The target is an ASCH domain-containing protein from the Terrabacteria group.

Target sequence: MKVLTLKQPWASLVANGYKVYEFRSWKTKYRGEILIHAGCGVDKEWLEKVKDYGIDFPKKKILCKVVLEDCIEIDDKLNKEILKLDKNVYGEKIRDGYAWKLGKVTKLEIEEKVNGQLGIWNYDVDK

Starting nanobody (numbered sequentially along the chain): QVQLQESGGGLVQPGGSLRLSCAASGTLFDSYIVGWYRQAPGKERELVASIGPGDVLIYAESVEGRFTISRDNVKNTLYLQMNSLKPEDTAMYYCRDNRSKSWGQGTQVTVSS

Predicted structure:
């Protein structure tokens, strides 16, 4: 199954429905289910902004399955839309590149710690 | 403060359906996350389903594909449509806004032959 690794708090924000756009400088043709993996990294400044959201921020763990619905080239219209969203999640920067639109979340109970990889990688959920 | 009241529970046979309702005193879509939780006897409360910001739907793995969460912003009501019910779905069901610090009385769902 395809996997995307994120630093905290981004992985937990996706898994708990706070973050519906993932930003990348590169596009993907992939659509459908993808696993969200929390890696070892932490963006400390951003973690402090969301620490009181009442969610956990585990590391080295697969958190959820999401639907990758779309990959949108960011333009002025999309930037204006994102600036209306939670600034603790999206900040106030004007972006270029691609917004990966994430849809339905299914929370998973996989307790095994898992090391991450760059880009979209594969994990065998049946092992 | 938003006050939440659950209803719609009952006794059903395995494979049956129920629709739970949660009446809110205020607008539900202003909440960061609103959803349904359940607690079976002797177990911890667990998330069943929720609606997050941007109307993102979140489901526990155990109910995905069988349960559907929705809301009616005109009636300020949150719903849980529960299909293909199993005995392990037996629990007290609660609705909760992620800003709430307390739980209501809930509504009992019992799935038994």
């Amino acid at each position: 199954m395809k996997v995307l690794t994120l630093k905290q708090p981004w992985a937990s924000l996706v898994a708990n429905g706070y973050k519906v756009y993932e930003f990348r400088s590169w596009k993907t043709k992939y659509r459908g289910e993808i696993l969200i993996h929390a890696g070892c990294g932490v963006d400390k400044e951003w973690l402090e902004k969301v620490k009181d959201y009442g969610i956990d921020f585990p590391k080295k763990k697969i958190l959820c399955k999401v639907v990758l619905e779309d990959c949108i080239e960011i333009d002025d219209k999309l930037n204006k839309e994102i600036l209306k969203l939670d600034k603790n999640v999206y900040g106030e920067k004007i972006r270029d590149g691609y917004a990966w639109k994430l849809g339905k979340v299914t929370k998973l109970e996989i307790e095994e710690k898992v090391n991450g990889q760059l880009g979209i990688w594969n994990y065998d959920v049946d092992k | 403060q938003v006050q939440l009241q659950e209803s719609g529970g009952g006794l059903v046979q395995p494979g049956g359906s129920l629709r739970l309702s949660c009446a809110a005193s205020g607008t539900l879509f202003d909440s960061y996350i609103v959803g349904w939780y359940r607690q079976a006897p002797g177990k911890e409360r667990e998330l069943v389903a929720s609606i997050g910001p941007g109307d993102v739907l979140i489901y526990a793995e155990s109910v995905e594909g069988r349960f559907t969460i929705s809301r009616d912003n005109v009636k300020n009501t949150l719903y849980l449509q529960m299909n293909s019910l199993k005995p392990e779905d037996t629990a007290m069901y609660y609705c909760r806004d992620n800003r709430s610090k307390s739980w209501g009385q809930g509504t009992q769902v019992t799935v038994s032959s």

All structures and binding outcomes here are predicted, not measured.

## Variant 1: Val56→Phe

Binder Val56, in the CDR2 loop, rests against target Val20. The predicted change in binding for Val56→Phe is a large decrease. The variant cannot be placed reliably on the target, possibly because a phenyl ring needs more room than this position offers.

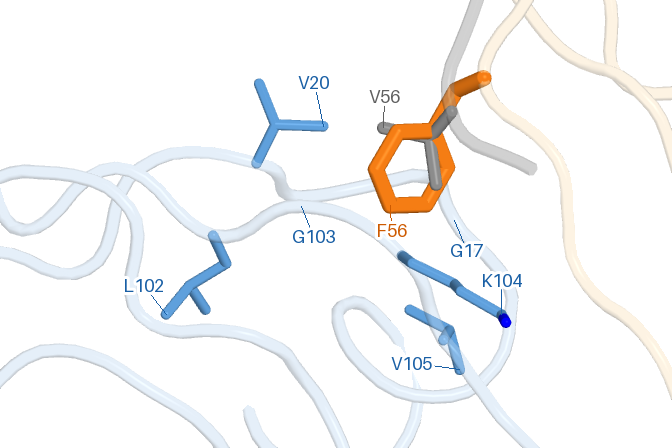
Val56→Phe near target Val20 and Gly103, with the old side chain gray, the new one orange and target residues blue. Here and below, any dashes link polar atoms that lie close in one sampled model; the description keeps to bonds found in a majority of the models.

## Variant 2: Asn98→Pro

Binder Asn98, in CDR3, hydrogen-bonds to target Tyr18. All told, the Asn98→Pro variant is predicted to bind about as well as the starting design, which is retained. Proline only grazes target Tyr18, Tyr53 and Gly54, and binder Pro53 loses contact with Tyr18. The asparagine's hydrogen bond appears dispensable.

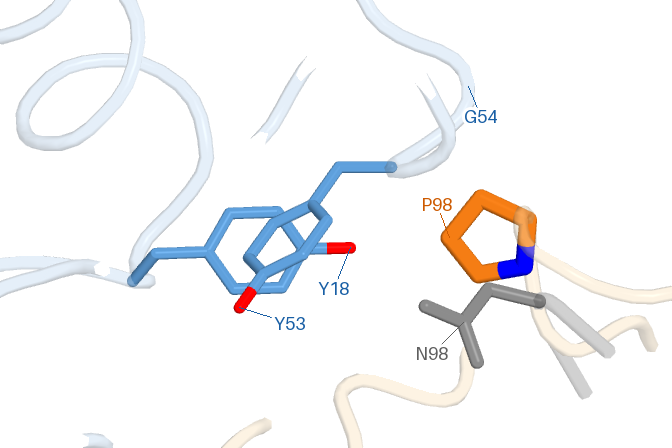
Asn98→Pro with target Tyr18, Tyr53 and Gly54.

## Variant 3: Pro53→Phe

Binder Pro53, in CDR2, lies against target Tyr18. In summary, Pro53→Phe is a predicted improvement, and the variant becomes the running best. Phe53 contacts target Tyr18 and Asp86 and forms a backbone hydrogen bond with Gly17, although binder Asn98 loses its bond to Tyr18. The gain may reflect the larger ring and a backbone freed from proline's constraints.

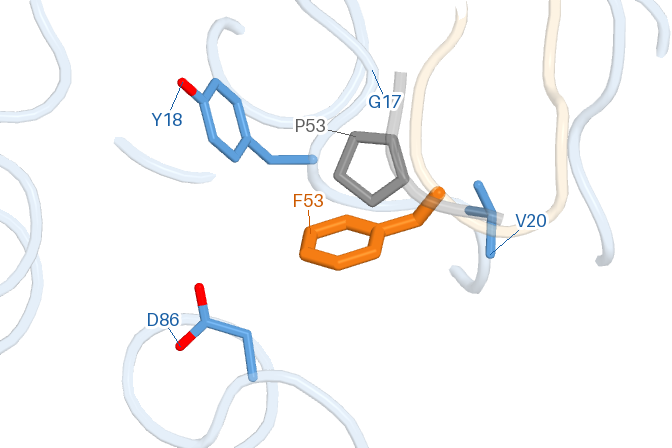
Pro53→Phe with target Gly17, Tyr18 and Asp86.

## Variant 4: Val56→Tyr

Binder Val56 now touches target Val20 and Gly103. Val56→Tyr is predicted to weaken binding greatly. No dependable pose emerges, as with phenylalanine, which suggests that this space suits a compact side chain better than an aromatic ring.

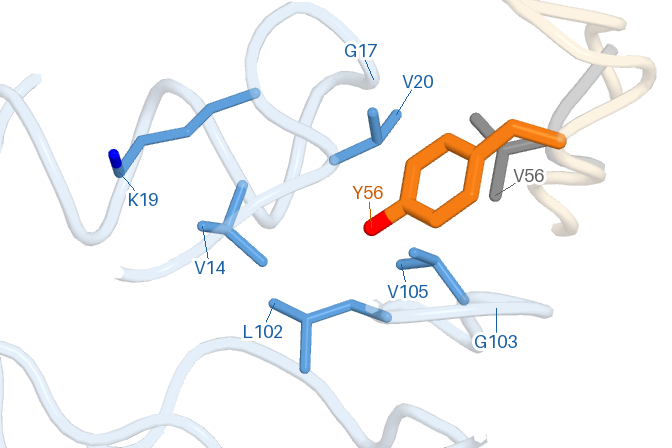
Val56→Tyr with target Val20, Leu102 and Gly103.

## Variant 5: positions 53, 56, 57 and 59

This variant combines Phe53→Tyr, Val56→Arg, Leu57→Gln and Tyr59→Lys. Binder Phe53 and Val56 cover target Tyr18 and Val20. Binder Leu57 and Tyr59 form backbone hydrogen bonds with target Val105, and Tyr59 also bonds to Lys107 and leans on Lys104.

The variant is predicted to bind far less strongly than the running best. Its placement is uncertain. Two new positive charges near a lysine-rich target strand may be unfavorable, but no mutation is isolated.

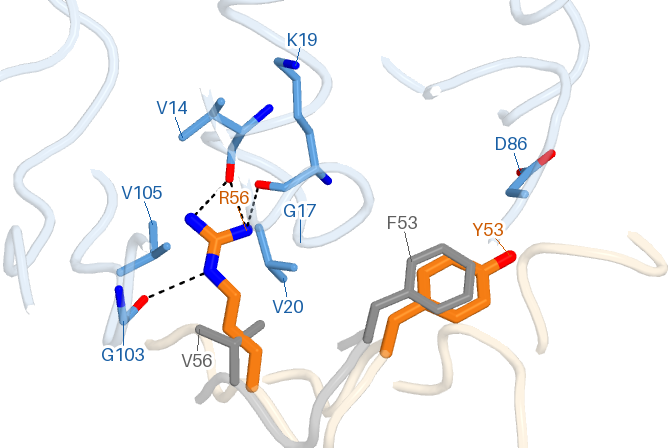
Val56→Arg and Phe53→Tyr with target Lys19, Val20 and Asp86.

## Variant 6: positions 53 and 57–59

Phe53→Tyr, Leu57→Asp, Ile58→Phe and Tyr59→Glu alter the ring beside target Tyr18 and the segment paired with the target strand. Binder Ile58 sits among target Asn16, Gly17, Val105 and Lys107. The computed change in binding is a large decrease. No reliable complex forms, so acidic residues near the target's lysines do not seem sufficient to offset the other changes.

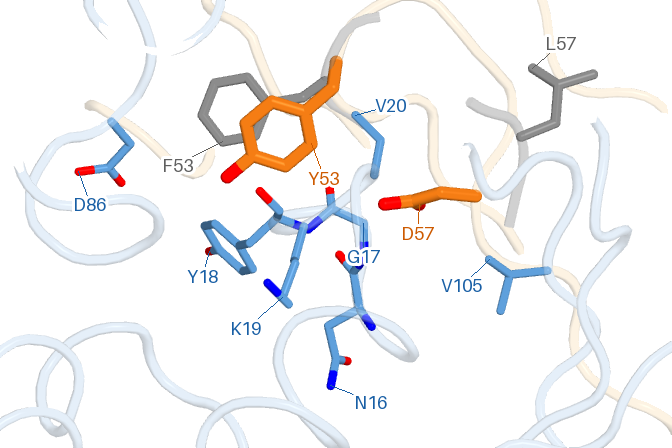
Phe53→Tyr and Leu57→Asp, laid onto the earlier pose, with target Tyr18, Asp86 and Val105.

## Variant 7: positions 33, 53, 57 and 58

The mutations are Ile33→Ser, Phe53→Ile, Leu57→Lys and Ile58→Met. Binder Ile33, in CDR1, shares target Tyr18 with Phe53, while Leu57 and Ile58 meet target Val105. All told, the variant is expected to bind much more weakly. It finds no convincing pose. Shrinking both partners of Tyr18 may contribute, though the four effects cannot be separated.

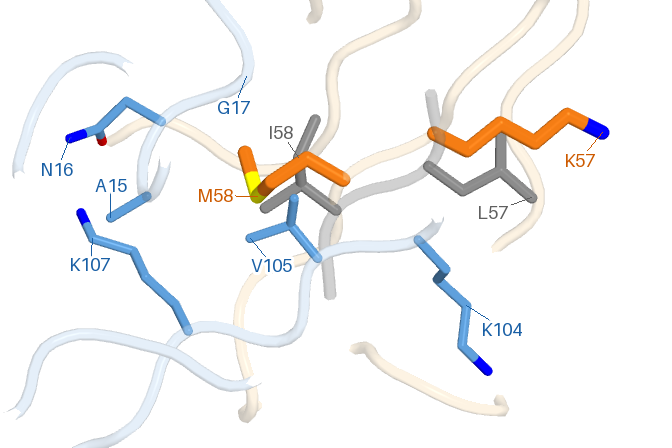
Ile58→Met and Leu57→Lys with target Asn16, Lys104, Val105 and Lys107.

## Variant 8: Tyr59→Met

Binder Tyr59 lies against target Lys104, with its backbone bonded to Val105 and Lys107. Tyr59→Met amounts to a predicted setback. The backbone bonds survive, but the Lys104 contact disappears, suggesting that a flat ring supports the lysine better than a flexible chain does. Binder Glu46 also approaches the like-charged target Glu109. New contacts from binder Leu47 to target Lys107 and from binder Asn98 to target Tyr18 apparently do not compensate.

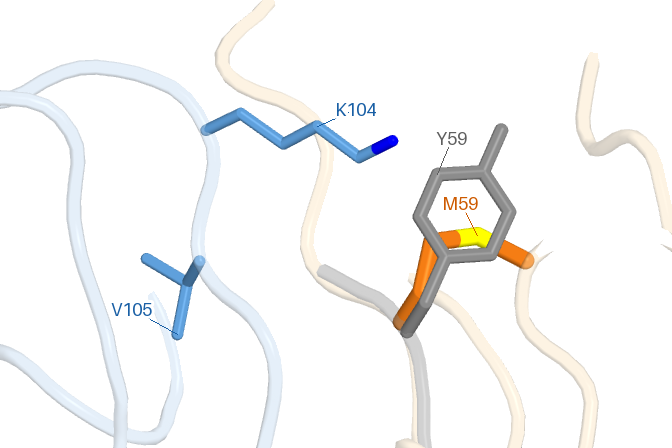
Tyr59→Met with target Lys104 and Val105.

## Variant 9: Ile33→Ala

Binder Ile33 presses against target Tyr18. Ile33→Ala is predicted to weaken binding. Alanine makes no persistent contact with the target, probably because its methyl group is too short to reach the tyrosine ring.

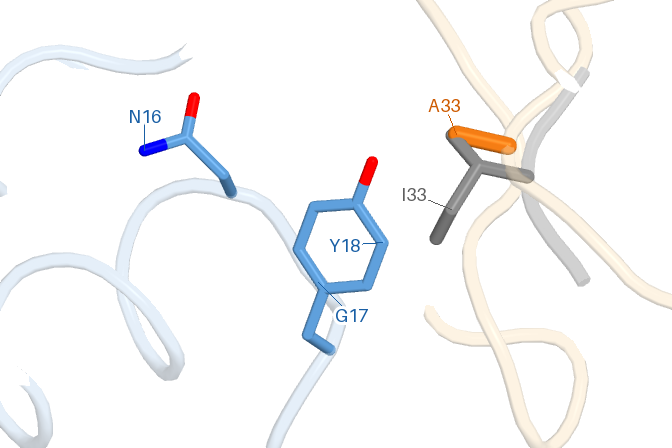
Ile33→Ala with target Asn16, Gly17 and Tyr18.

## Variant 10: positions 53 and 57–59

Phe53→Tyr, Leu57→Phe, Ile58→Leu and Tyr59→Val replace binder residues that contact the target's Asn16–Tyr18 segment and Lys104–Lys107 strand. The variant is modelled as binding far less strongly than the running best. Without a trustworthy pose, contacts cannot explain the loss, but it occurs with no change in charge, so side-chain shape may matter.

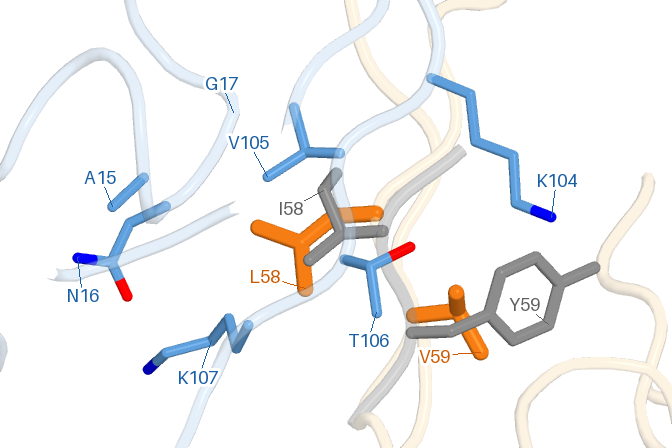
Ile58→Leu and Tyr59→Val with target Asn16, Lys104, Val105 and Lys107.

## Variant 11: positions 33, 52, 57 and 59

This variant carries Ile33→Val, Gly52→Pro, Leu57→Phe and Tyr59→Lys. Binder Ile33 touches target Tyr18, Gly52 skims target Gly17, and the other two pair with the target strand. The predicted change in binding is a large decrease. The pose is unresolved. Proline could distort CDR2 and lysine could repel target Lys104, but neither is tested alone.

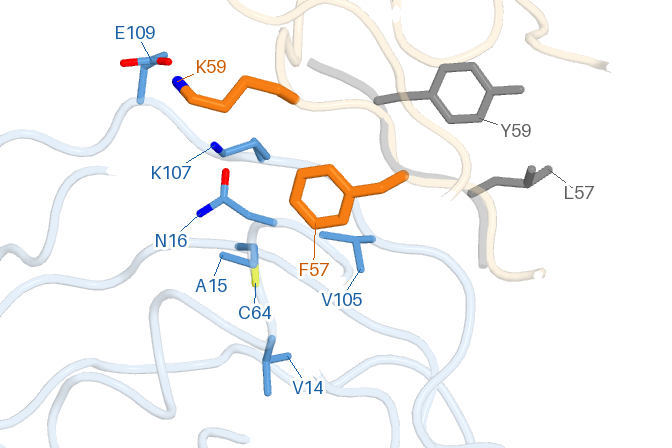
Tyr59→Lys and Leu57→Phe, laid onto the earlier pose, with target Asn16, Val105 and Lys107.

## Variant 12: Leu57→Trp

Binder Leu57 engages target Val105 through its backbone. All told, the Leu57→Trp variant is predicted to bind much more weakly. Tryptophan keeps that hydrogen bond, while binder Ile58 loses contact with target Asn16. This small difference does not explain so large a drop.

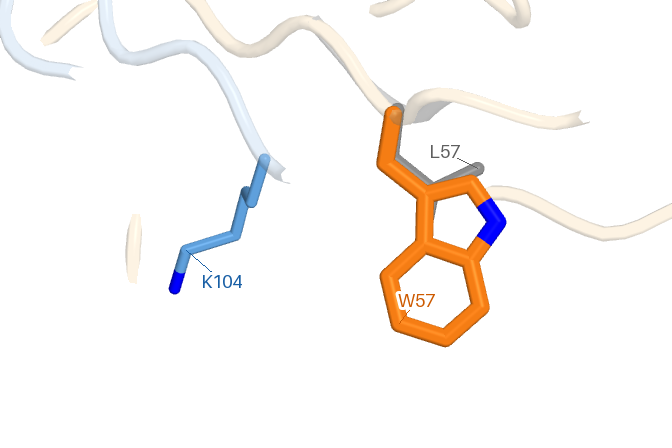
Leu57→Trp with target Lys104.

## Variant 13: Asn98→Asp

In the running best, binder Asn98 only brushes target Tyr18. In summary, Asn98→Asp is a predicted improvement and is carried forward with Phe53. Aspartate also just brushes Tyr18, and binder Ile58 loses target Asn16, so the contacts do not account for the gain. A negative charge may suit this lysine-rich target at longer range.

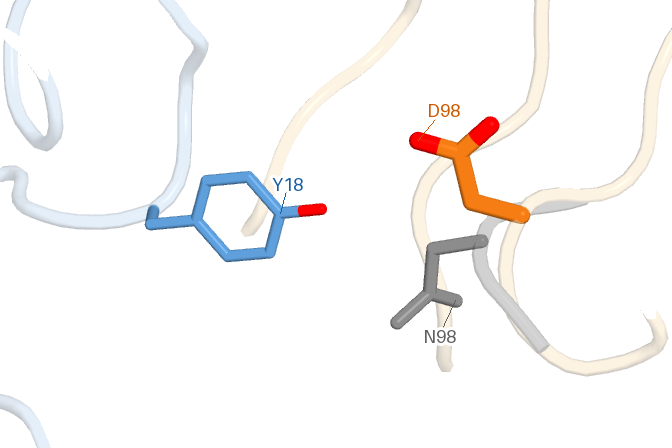
Asn98→Asp with target Tyr18.

## Variant 14: Gly52→Ala

Binder Gly52 makes marginal contact with target Gly17. Gly52→Ala is computed to weaken binding. Alanine settles against Gly17, and binder Phe53 and Ile58 gain contacts with target Leu85 and Asn16, respectively. However, Phe53 loses its backbone bond to Gly17. In this setting, the added methyl group may nudge the two backbones apart.

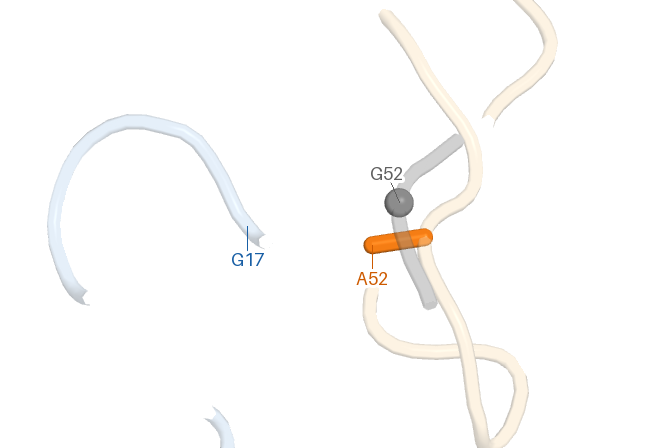
Gly52→Ala with target Gly17.

## Variant 15: positions 33, 53, 58 and 98

Ile33→Tyr, Phe53→His, Ile58→Pro and Asp98→Glu change three binder residues around target Tyr18 and the isoleucine that meets target Gly17, Val105 and Lys107. The variant is predicted to bind far less strongly than the running best.

The binder adopts a different pose: Tyr33 meets target Phe23, His53 meets target Trp46 and Lys93, Pro58 meets target Arg24, and Glu98 grazes target Ser25 and Asp96. Proline may disrupt the original strand pairing, although any of the four could contribute.

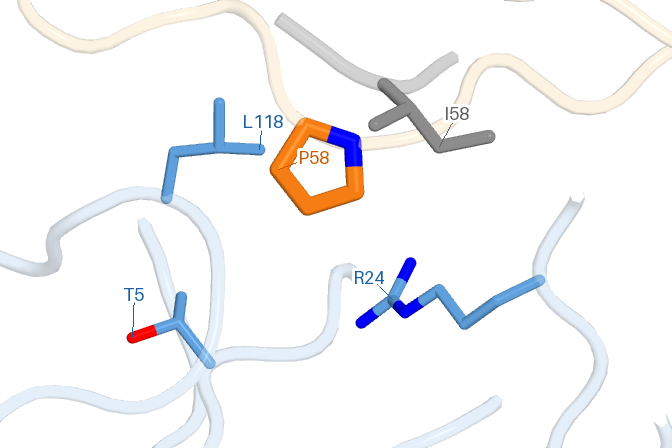
Ile58→Pro, with the old binder laid onto the new pose, near target Thr5, Arg24 and Leu118.

## Variant 16: positions 32, 52, 54 and 99

The mutations are Tyr32→Gly, Gly52→Ala, Gly54→Leu and Arg99→Lys. Binder Tyr32 and Gly52 lightly touch target Tyr18 and Gly17, while Gly54 and Arg99 have no lasting target contact. The predicted change in binding is an increase, and all four enter the running best.

Leu54 reaches target Val20 and Ala52 rests on target Gly17, while Gly32 and Lys99 make no regular contact. Binder Ile58 trades target Gly17 for Asn16. The new hydrophobic contact at 54 is a plausible source of the gain, since Ala52 alone is unfavorable, but its effect is not isolated.

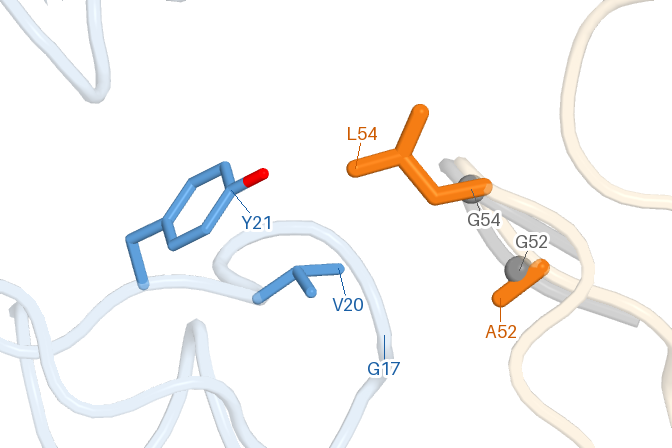
Gly54→Leu and Gly52→Ala with target Gly17, Val20 and Tyr21.

## Variant 17: Leu54→Met

Binder Leu54 rests on target Val20. All told, the Leu54→Met variant is expected to bind about equally well, and leucine stays. Methionine keeps the Val20 contact and extends to target Tyr21. Either hydrophobic chain seems adequate, with little benefit from the extra reach.

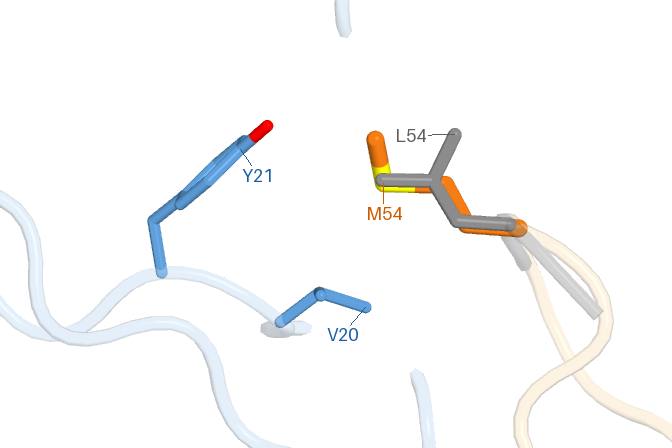
Leu54→Met with target Val20 and Tyr21.

## Variant 18: positions 53 and 57–59

Phe53→Trp, Leu57→Tyr, Ile58→Val and Tyr59→Asn replace binder residues that contact target Tyr18, Asn16 and the Lys104–Lys107 strand. Together they are a predicted setback.

The backbone bonds persist, and Trp53 spreads over target Tyr18, Leu85 and Asp86. However, Val58 misses target Asn16, Asn59 misses target Lys104, and binder Glu64 loses target Thr106. Binder Glu46 again nears target Glu109. The resemblance to Tyr59→Met suggests that losing the ring at 59 is part of the cost.

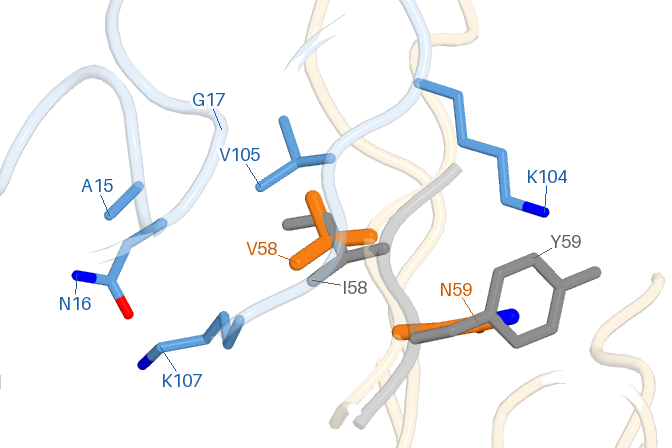
Ile58→Val and Tyr59→Asn with target Asn16, Lys104, Val105 and Lys107.

## Variant 19: Lys99→Arg

Binder Lys99 has no sustained contact with the target, and Lys99→Arg restores the starting residue. The mutation is predicted to leave binding essentially as is, so lysine remains. Arginine finds no stable partner either, implying that this position contributes little to the gain in variant 16.

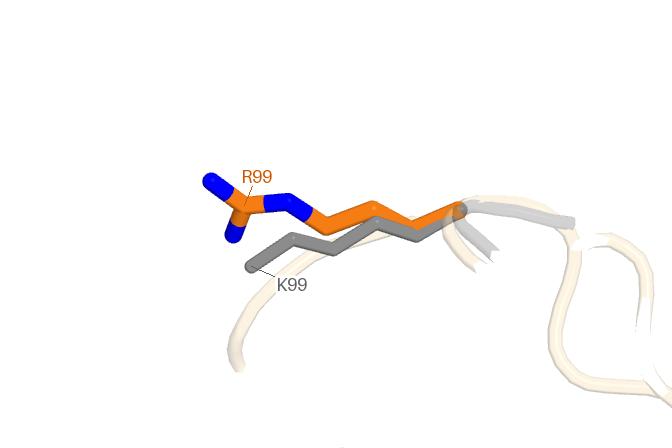
Lys99→Arg, with no target residue close enough to be drawn.

## The best design and what the predictions favor

Variant 16 is the best overall and is predicted to bind far better than the start, with a confidently modelled interface. It carries Tyr32→Gly, Gly52→Ala, Pro53→Phe, Gly54→Leu, Asn98→Asp and Arg99→Lys.

Final sequence: QVQLQESGGGLVQPGGSLRLSCAASGTLFDSGIVGWYRQAPGKERELVASIAFLDVLIYAESVEGRFTISRDNVKNTLYLQMNSLKPEDTAMYYCRDDKSKSWGQGTQVTVSS

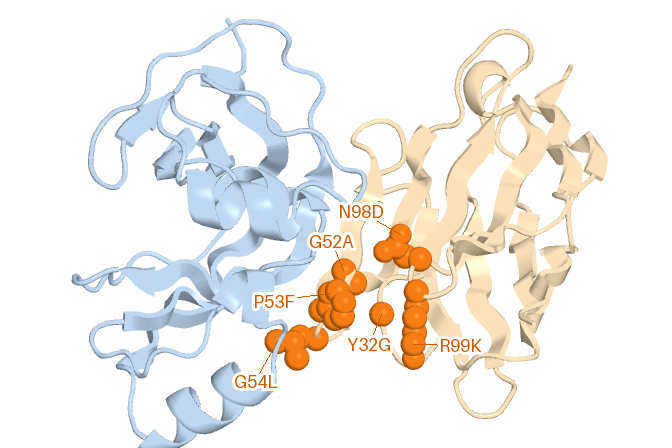
The final complex, with the target pale blue, the binder pale orange and side chains that differ from the start as orange spheres.

The predictions favor a binder that pairs its backbone with target Val105 and Lys107 through positions 57, 59 and 61. Side chains matter even where that pairing survives: leucine is preferred to tryptophan at 57, and tyrosine to methionine at 59, beside target Lys104. Binder Ile58 fits among target Asn16, Val105 and Lys107, and framework Glu64 forms a salt bridge with Lys104, though neither is tested alone.

At the neighboring target loop, the predictions favor hydrophobic cover: binder Ile33 and Phe53 on target Tyr18, and leucine or methionine at 54 with a compact Val56 on target Val20. Aspartate is preferred at 98 and hydrogen-bonds to Tyr18 in the final model. The changes to avoid are aromatic rings at 56, truncation at 33, Ala52 without its accompanying mutations, and combinations that rewrite positions 57–59, all of which lower predicted binding.